# Designing a minibinder against a DUF7344 domain

A single histidine lies among the leucines, tyrosine and many charged residues of the mostly helical site examined here. It belongs to our target, a DUF7344 domain-containing protein from Halomicroarcula marina, and the binder is an 82-residue, three-helix miniprotein.

Target sequence: MNTSKENTLDTLHRCLANKRRRMILYYLHRTEDGVASLDDFVDYIVSQEANSSAPDSTRVAIALYHKHLPMLADCGLIDFDRRTETARYSPDSTDDYARALLDSQEAELAKEFS

Starting binder sequence: SNLISPAQLKRIADSFAERFAELRGEGIEPAEIERRLSFSLVDILKEFELIDEKQAEELKKEINEDYEEEVEEIKEKQKKNQ

The predicted pose of the binder on its target:
């Protein structure tokens, strides 16, 4: 096995083993320009999790700014500008794996609306 | 990159969706569903040799930290509602 390829997969796996990181990517995929702010992500996540004991928006923001967005940037799936608190989706990255997981999860969720 | 073959990708995505469906049917809390689903993903990737044991341990540690943060947040909100 090529060691550099294995390291790339490790980075992708790290990024995708967390629901909120998957939600960030899903949200960015649906935006017109593939761009969103920290506040946009916080509002989205809080709205999606409200039924299960709404999360503290301040704790979500801290986790996104210091952990999740930097991790997604490190794996090459987004560009994150800490000064403007803005993220941009990078669709030319190695995103086939992320897209497959996101699509499978969304297809399963959609079954509850039928 | 072409690190995952189309066949491997399909098997991983199918297994992920199947486990998600199974966990949703067990009537457990959403935070616990996410923890178990994420652990299952790590185990699948390790089985396919896409990550090694050290990488798997790091992922599981992060998953547990995320879980504990969510549980603590719920406890804090319950106390404030008293």
């Amino acid at each position: 096995m090529n060691t550099s390829k294995e390291n790339t997969l490790d980075t992708l796996h790290r990024c995708l083993a967390n629901k909120r990181r998957r939600m960030i990517l899903y949200y960015l995929h649906r935006t017109e320009d593939g761009v969103a702010s920290l506040d946009d992500f916080v509002d989205y996540i809080v709205s999606q999790e409200a039924n299960s004991s709404a999360p503290d928006s301040t704790r979500v923001a801290i986790a996104l700014y210091h952990k999740h967005l930097p991790m997604l940037a490190d794996c090459g799936l987004i560009d994150f500008d800490r000064r403007t608190e803005t993220a941009r989706y990078s669709p030319d990255s190695t995103d086939d794996y992320a897209r497959a997981l996101l699509d499978s999860q969304e297809a399963e969720l959609a079954k509850e609306f039928s | 990159s072409n690190l995952i073959s189309p066949a491997q990708l399909k098997r991983i995505a199918d297994s992920f969706a199947e486990r998600f469906a199974e966990l949703r049917g067990e009537g457990i809390e959403p935070a616990e569903i996410e923890r178990r689903l994420s652990f299952s993903l790590v185990d699948i990737l390790k089985e396919f040799e896409l990550i090694d044991e050290k990488q798997a341990e790091e992922l599981k540690k992060e998953i547990n930290e995320d879980y504990e943060e969510e549980v603590e947040e719920i406890k804090e909100k319950q106390k404030k509602n008293q």

All structures and binding effects below are computed, and only experiments could confirm them. Each variant mutates the best binder so far, called the reference, and is compared with it.

## 1. I12A and E73D

Together, I12A and E73D are predicted to impair binding. Both shorten a side chain, removing hydrophobic bulk from helix 1 and drawing in a negative charge on helix 3. Neither the starting design nor this variant has a reliable pose, so contacts cannot explain the difference. The starting design stays as the reference.

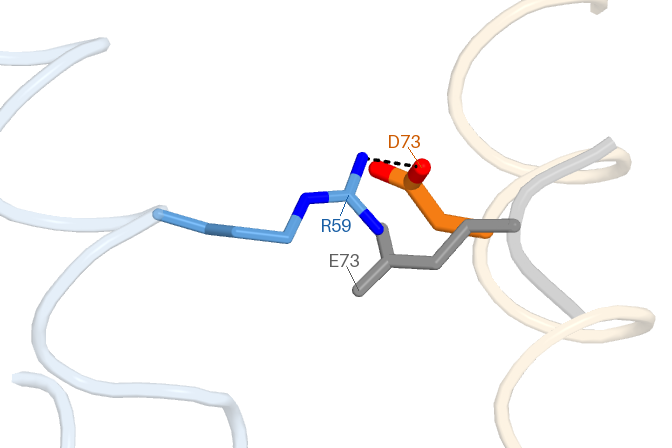
E73D near target R59, with the old binder laid onto the new pose; in close-ups, old side chains are gray, new ones orange and target residues blue. These views use one predicted model apiece and draw its polar contacts as dashes; only those that persist from model to model count as bonds in the text.

## 2. F16Y and E73Q

The variant with F16Y and E73Q is predicted to bind worse. It adds a hydroxyl to an aromatic ring on helix 1 and neutralizes an acid on helix 3. Burying a hydroxyl without a partner can be costly, but the docking is too uncertain to say that this happens here. Both mutations are dropped.

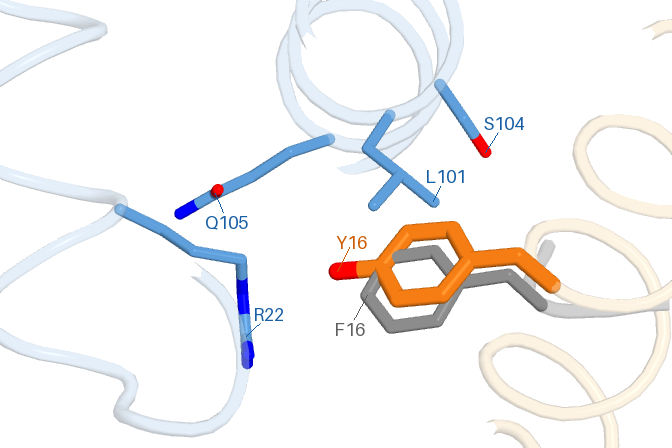
F16Y with target R22, L101, S104 and Q105.

## 3. Q55Y and E73N

Q55Y with E73N is predicted to leave binding about the same. Helix 3 gains an aromatic ring and loses a negative charge, yet the binder still has no dependable placement. We learn little about either position, and the reference is unchanged.

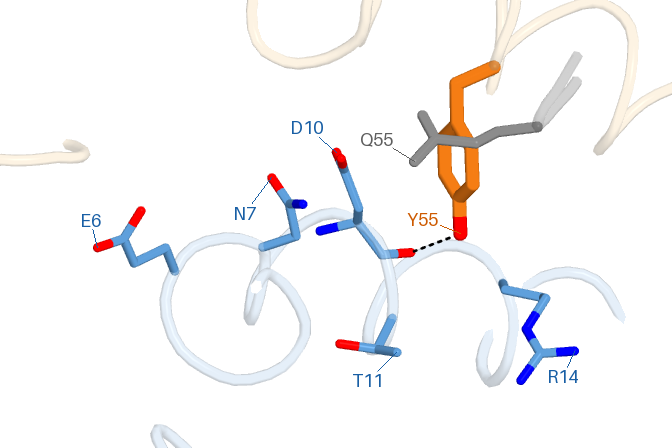
Q55Y with target E6, N7, D10, T11 and R14.

## 4. I12F, L50Y and I74R

Combining I12F, L50Y and I74R is predicted to diminish binding. Aromatic rings replace aliphatic side chains in helix 1 and a loop, while helix 3 trades a hydrophobic residue for a positive one. The pose remains unresolved, leaving no contacts to interpret, and all three are discarded.

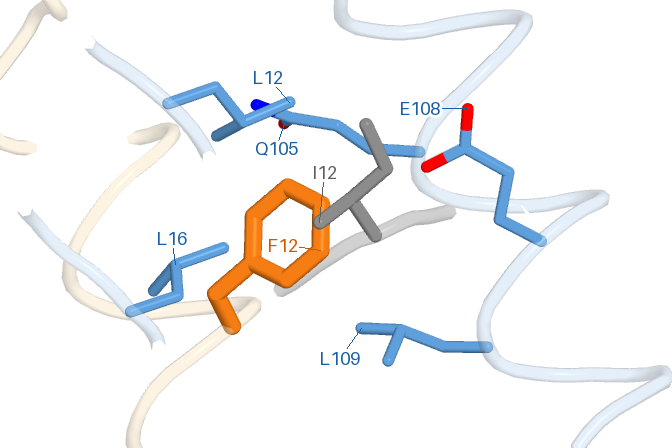
I12F with target L12, L16, Q105, E108 and L109, the old binder laid onto the new pose.

## 5. D14E and S38N

The pair D14E and S38N is predicted to improve binding. A defined pose now emerges, in which binder N38, on helix 2, rests against target A17. Binder E14, on helix 1, makes no consistent contact with the target.

Asparagine reaches farther than serine, and its amide can both donate and accept hydrogen bonds, which may suit the exposed backbone around a small alanine. That makes S38N the likelier contributor, although the two mutations are not separated here. Both enter the new reference.

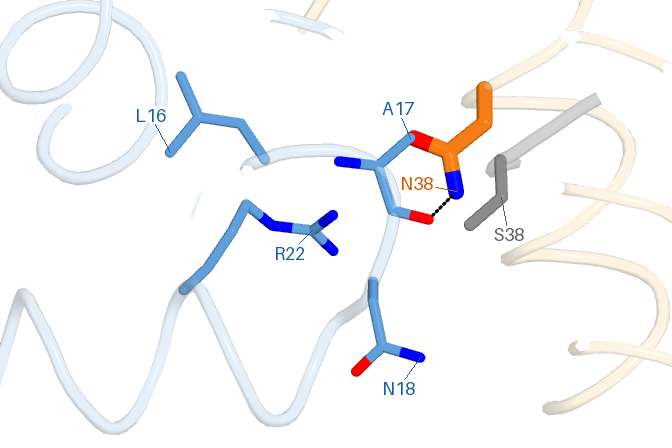
S38N with target L16, A17, N18 and R22.

## 6. N38S, F39Y and L45Y

With N38S, F39Y and L45Y, all on helix 2, the binder is predicted to bind worse. In the reference, binder N38 meets target A17, binder L45 leans on target H13, and binder F39 has no regular partner. The variant loses its defined pose. Undoing the asparagine is a plausible cause, but either tyrosine could contribute. The reference stands.

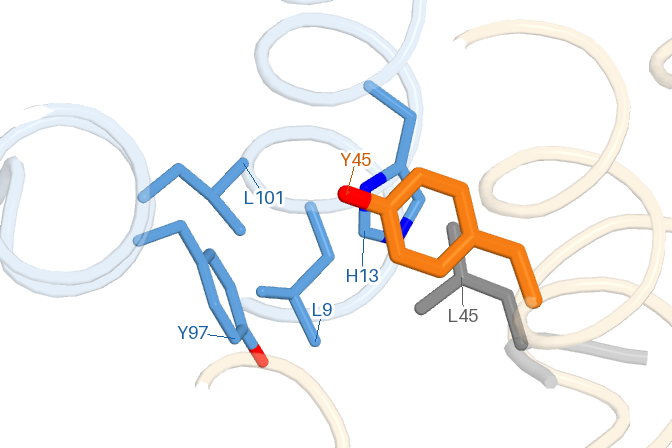
L45Y with target L9, H13, Y97 and L101.

## 7. D66L and E73K

D66L and E73K are predicted to impair binding severely. Both remove acids from helix 3. In the reference, binder D66 hydrogen-bonds to target N18 and forms salt bridges with target R21 and K67, while binder E73 pairs with target R20.

Leucine cannot make those interactions, and lysine brings positive charge toward a basic surface. This mismatch probably explains why no reliable pose survives. Neither mutation is kept.

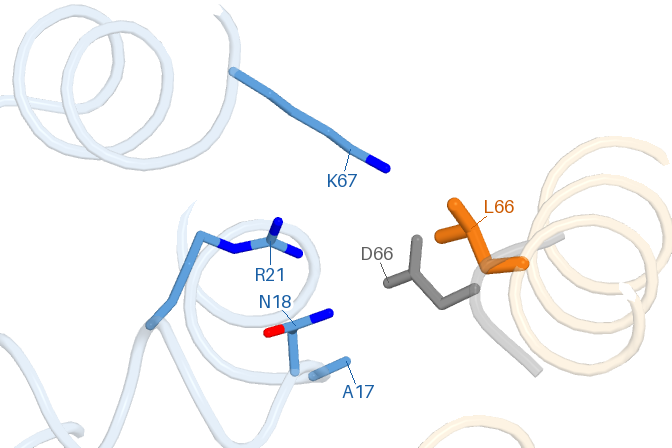
D66L with target A17, N18, R21 and K67, the variant laid onto the earlier design's pose.

## 8. E34F, N38S and D66L

The combination of E34F, N38S and D66L is predicted to bind much worse. Binder E34, on helix 2, normally lies against target K19, hydrogen-bonds to its backbone and forms a salt bridge with target R22. Phenylalanine offers neither the charge nor the hydrogen-bond acceptors.

Binder N38 and D66 also sit by the target's A17 to R22 stretch, so all three mutations disturb one region. The pose becomes uncertain, no single mutation can be blamed, and the reference is retained.

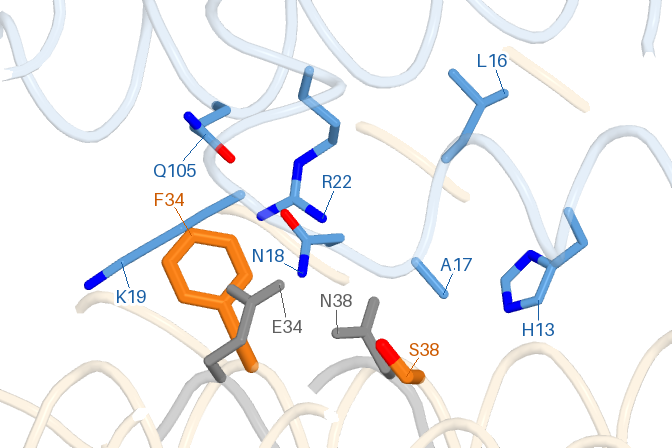
E34F and N38S with target H13, A17, N18, K19 and R22, the variant laid onto the earlier design's pose.

## 9. L45Y and K77E

Pairing L45Y with K77E is predicted to diminish binding. Binder Y45 keeps leucine's contact with target H13 and adds packing and a hydrogen bond to target Y97. On helix 3, binder K77 had hydrogen-bonded to the backbone of target A54, whereas E77 sits near the like-charged target D56. Binder E70 also loses its salt bridge with target K19.

The losses could outweigh the gains, or the tyrosine's bulk could carry a cost of its own. The variant is set aside.

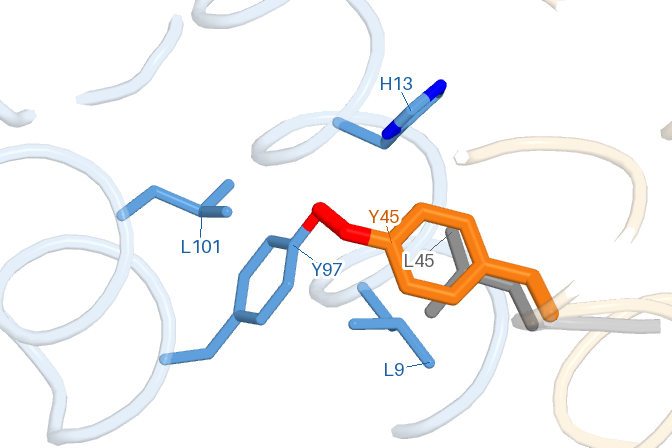
L45Y beside target L9, H13, Y97 and L101.

## 10. A17S and K77E

A17S together with K77E is predicted to boost binding. On helix 1, binder A17 had packed against target E108, and the serine only grazes target S104 and E108. Binder E77 again gives up the hydrogen bond to target A54 and now lies against target D56, despite their like charges. Contacts of binder L9 with target A100 and binder E70 with target K19 disappear.

These contacts do not explain the gain. They do caution against blaming variant 9 on the glutamate or the lost salt bridge alone, since both recur here. A17S and K77E join the reference.

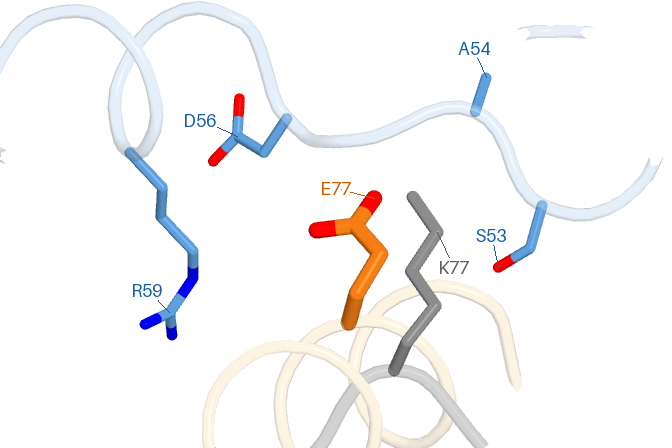
K77E with target S53, A54, D56 and R59.

## 11. Q8W and E34F

Introducing Q8W and E34F is predicted to diminish binding sharply. Binder Q8, on helix 1, has no lasting target contact to lose, whereas binder E34 engages the backbone of target K19 and the charge of target R22. As in variant 8, a design carrying F34 cannot be placed reliably. Losing the glutamate is the simplest explanation, though the tryptophan may also interfere. Both are rejected.

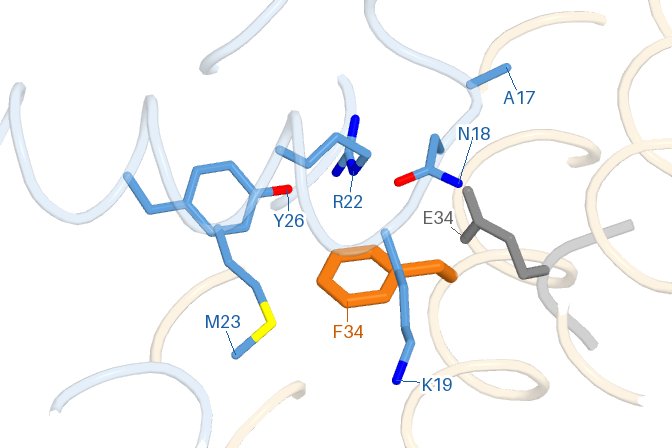
E34F with target A17, N18, K19, R22, M23 and Y26.

## 12. R24K, N38S and L45Y

The variant carrying R24K, N38S and L45Y is predicted to bind far worse. In the reference, binder R24, on helix 1, packs and forms a salt bridge with target E112, and binder L45 touches target H13 and Y97. Binder N38 now hydrogen-bonds to the backbone of target A17 as well as resting on it.

The variant has no settled pose. Lysine preserves the charge at position 24, so suspicion falls more on helix 2, where serine may be too short to reach the target backbone. Nothing is carried forward.

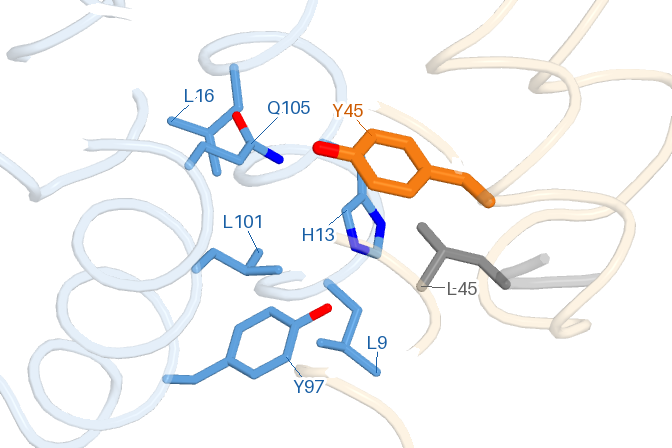
L45Y with target L9, H13, L16, Y97, L101 and Q105.

## 13. L45Y, E57K and K75E

L45Y, E57K and K75E are predicted to have little net effect on binding. Binder positions 57 and 75, on helix 3, make no steady target contact with either charge. Binder Y45 stays against target H13 but lacks leucine's contact with target Y97.

Elsewhere, binder L9 moves from target D96 to A100, binder F16 leaves target S104, and binder L41 leaves target H13. Binder Q55 gains contact with target E6, which also comes near the like-charged binder D52. Tyrosine seems tolerable in this setting, but the reference does not change.

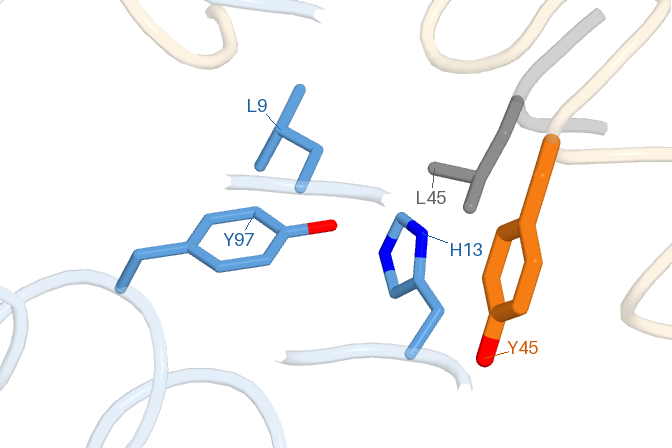
L45Y with target L9, H13 and Y97.

## 14. N38S, L45Y and K75E

Making N38S, L45Y and K75E is predicted to impair binding greatly. The defined pose is lost, including the hydrogen bond from binder N38 to target A17.

Variant 13 also carries L45Y and K75E, and differs only in keeping N38 and having a lysine at position 57, away from the interface. This comparison points strongly to N38S, as does the loss of pose in every variant so far that restores the serine. The reference is kept.

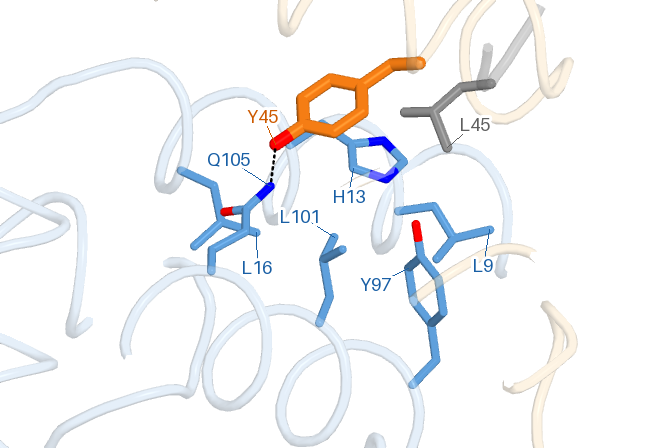
L45Y among target L9, H13, L16, Y97, L101 and Q105.

## 15. L3F and E49F

With L3F and E49F, the design is predicted to bind much worse. Both positions lie in binder loops and neither consistently touches the target, yet the variant has no trustworthy pose. Lost side-chain contacts therefore cannot account for the result. The rings might disturb the loops or favor competing placements, but that is conjecture. Neither is adopted.

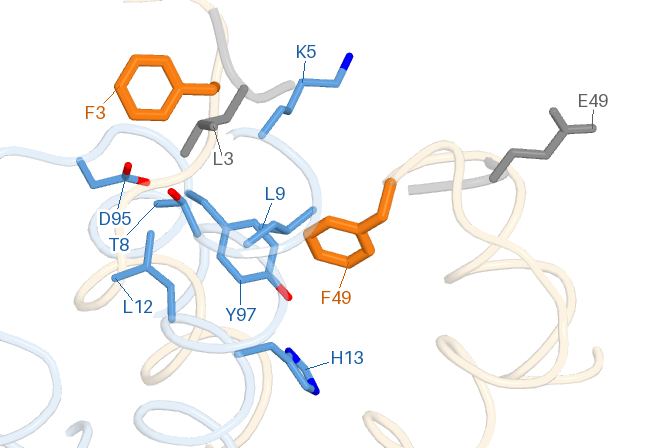
L3F and E49F with target K5, T8, L9, L12, H13, D95 and Y97, the variant laid onto the earlier design's pose.

## 16. L9W, A21W and R24P

The helix 1 mutations L9W, A21W and R24P are predicted to diminish binding substantially. Beforehand, binder L9 sits against target D96 and Y97, binder A21 just brushes target E108, and binder R24 pairs with target E112. Afterward, the placement is unreliable.

The tryptophans may crowd the interface, while proline removes the positive charge and tends to break helices. Any of these could be responsible, and all three are dropped.

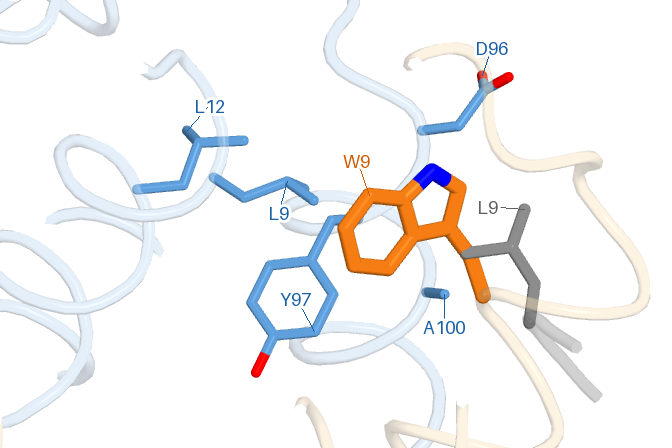
L9W with target L9, L12, D96, Y97 and A100.

## 17. R24K, E26K and I63A

Together, R24K, E26K and I63A are predicted to improve binding markedly. Binder K24 keeps the salt bridge to target E112 without arginine's packing, and position 26, also on helix 1, stays out of steady contact. On helix 3, shortening binder I63 to alanine removes its contact with target A17.

The gains appear elsewhere. Binder E34 adds a hydrogen bond to the backbone of target N18, binder L41 reaches target L101, and binder Q55 hydrogen-bonds to target D10. Meanwhile, binder D66 lets go of target N18 and R21, and binder E73 of target R20, so those pairings appear dispensable in this setting.

The smaller residue at position 63 may let the helices settle differently, and E26K makes the binder less negative, but their effects cannot be separated. All three mutations pass into the reference.

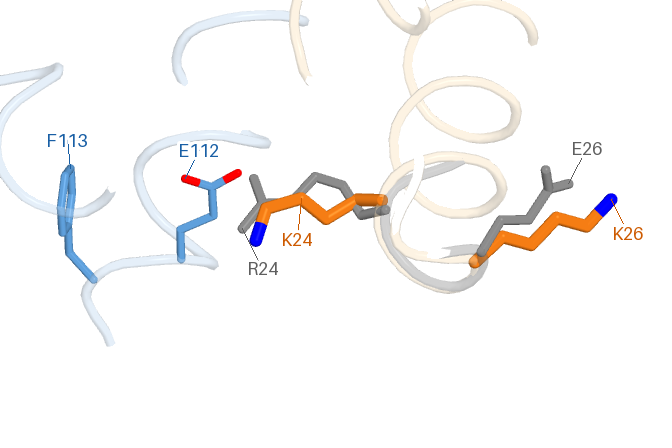
R24K and E26K with target E112 and F113.

## 18. L41K and E73L

L41K with E73L is predicted to impair binding heavily. Binder L41, on helix 2, packs against target H13 and L101. Lysine keeps only the histidine contact and brings its positive charge near target R22. Binder position 73 only skims target R59 with either side chain.

The binder shifts, and its L9, I12 and F16 lose target D96, Y97 and L101, respectively. New contacts of binder L9 with target A100, binder F20 with target E112 and binder E76 with target R59 apparently fail to compensate. A charge placed in a hydrophobic contact is the likeliest cause, although L41K is not tested alone. Both mutations are discarded.

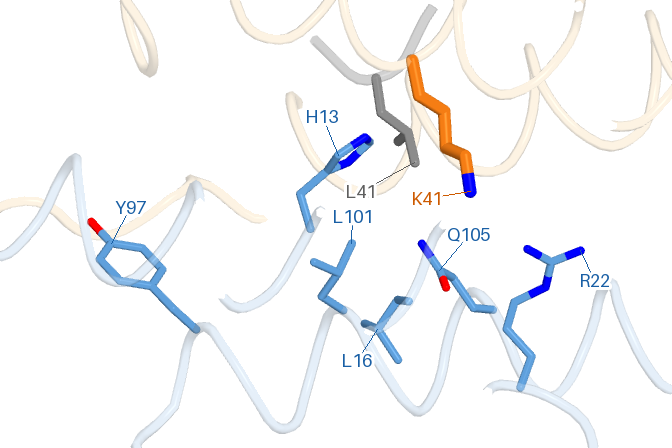
L41K with target H13, L16, R22, Y97, L101 and Q105.

## What this target wants from a binder

The best design overall is variant 17, which carries D14E, A17S, R24K, E26K, S38N, I63A and K77E. It has a confidently modelled interface and is predicted to bind far better than the starting design.

Final binder sequence: SNLISPAQLKRIAESFSERFAELKGKGIEPAEIERRLNFSLVDILKEFELIDEKQAEELKKEANEDYEEEVEEIKEEQKKNQ

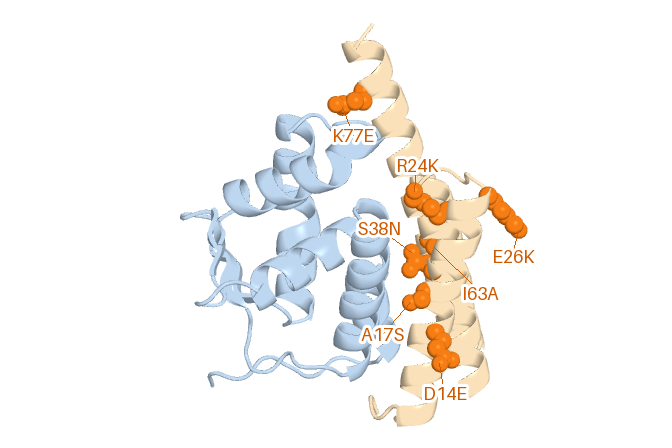
The whole final complex, with the target pale blue, the binder pale orange and side chains that differ from the start as orange spheres.

The predictions favor a hydrophobic face around target H13. Binder L41, V42 and L45 on helix 2 and L59 on helix 3 meet this histidine. Binder I4, I12, F16, L41, L45 and L50 together cover the neighboring target L9, Y97 and L101, while binder F20 rests on target E108.

Beside this face, they favor polar side chains that reach the target's backbone. The best supported is binder N38, hydrogen-bonded to target A17. Binder E34 complements it by engaging the backbone of target N18 and K19 and the charge of target R22.

Around the edge, the modelled interface mostly pairs opposite charges. Binder K24 and K80 meet target E112 and D56, while binder E62, E69 and E77 meet target R14, K67 and R59. Binder Q55 adds a hydrogen bond to target D10. Several of these residues are never mutated, so their roles rest on the structure alone.

The predictions disfavor serine at binder position 38, phenylalanine at 34, lysine at 41 and stripping the acids from 66 and 73 together, with the caveat that each is tested alongside other mutations. No variant that adds an aromatic ring is predicted to bind better. What they favor is hydrophobic packing without added bulk, flanked by an asparagine and a glutamate that hold the target's backbone.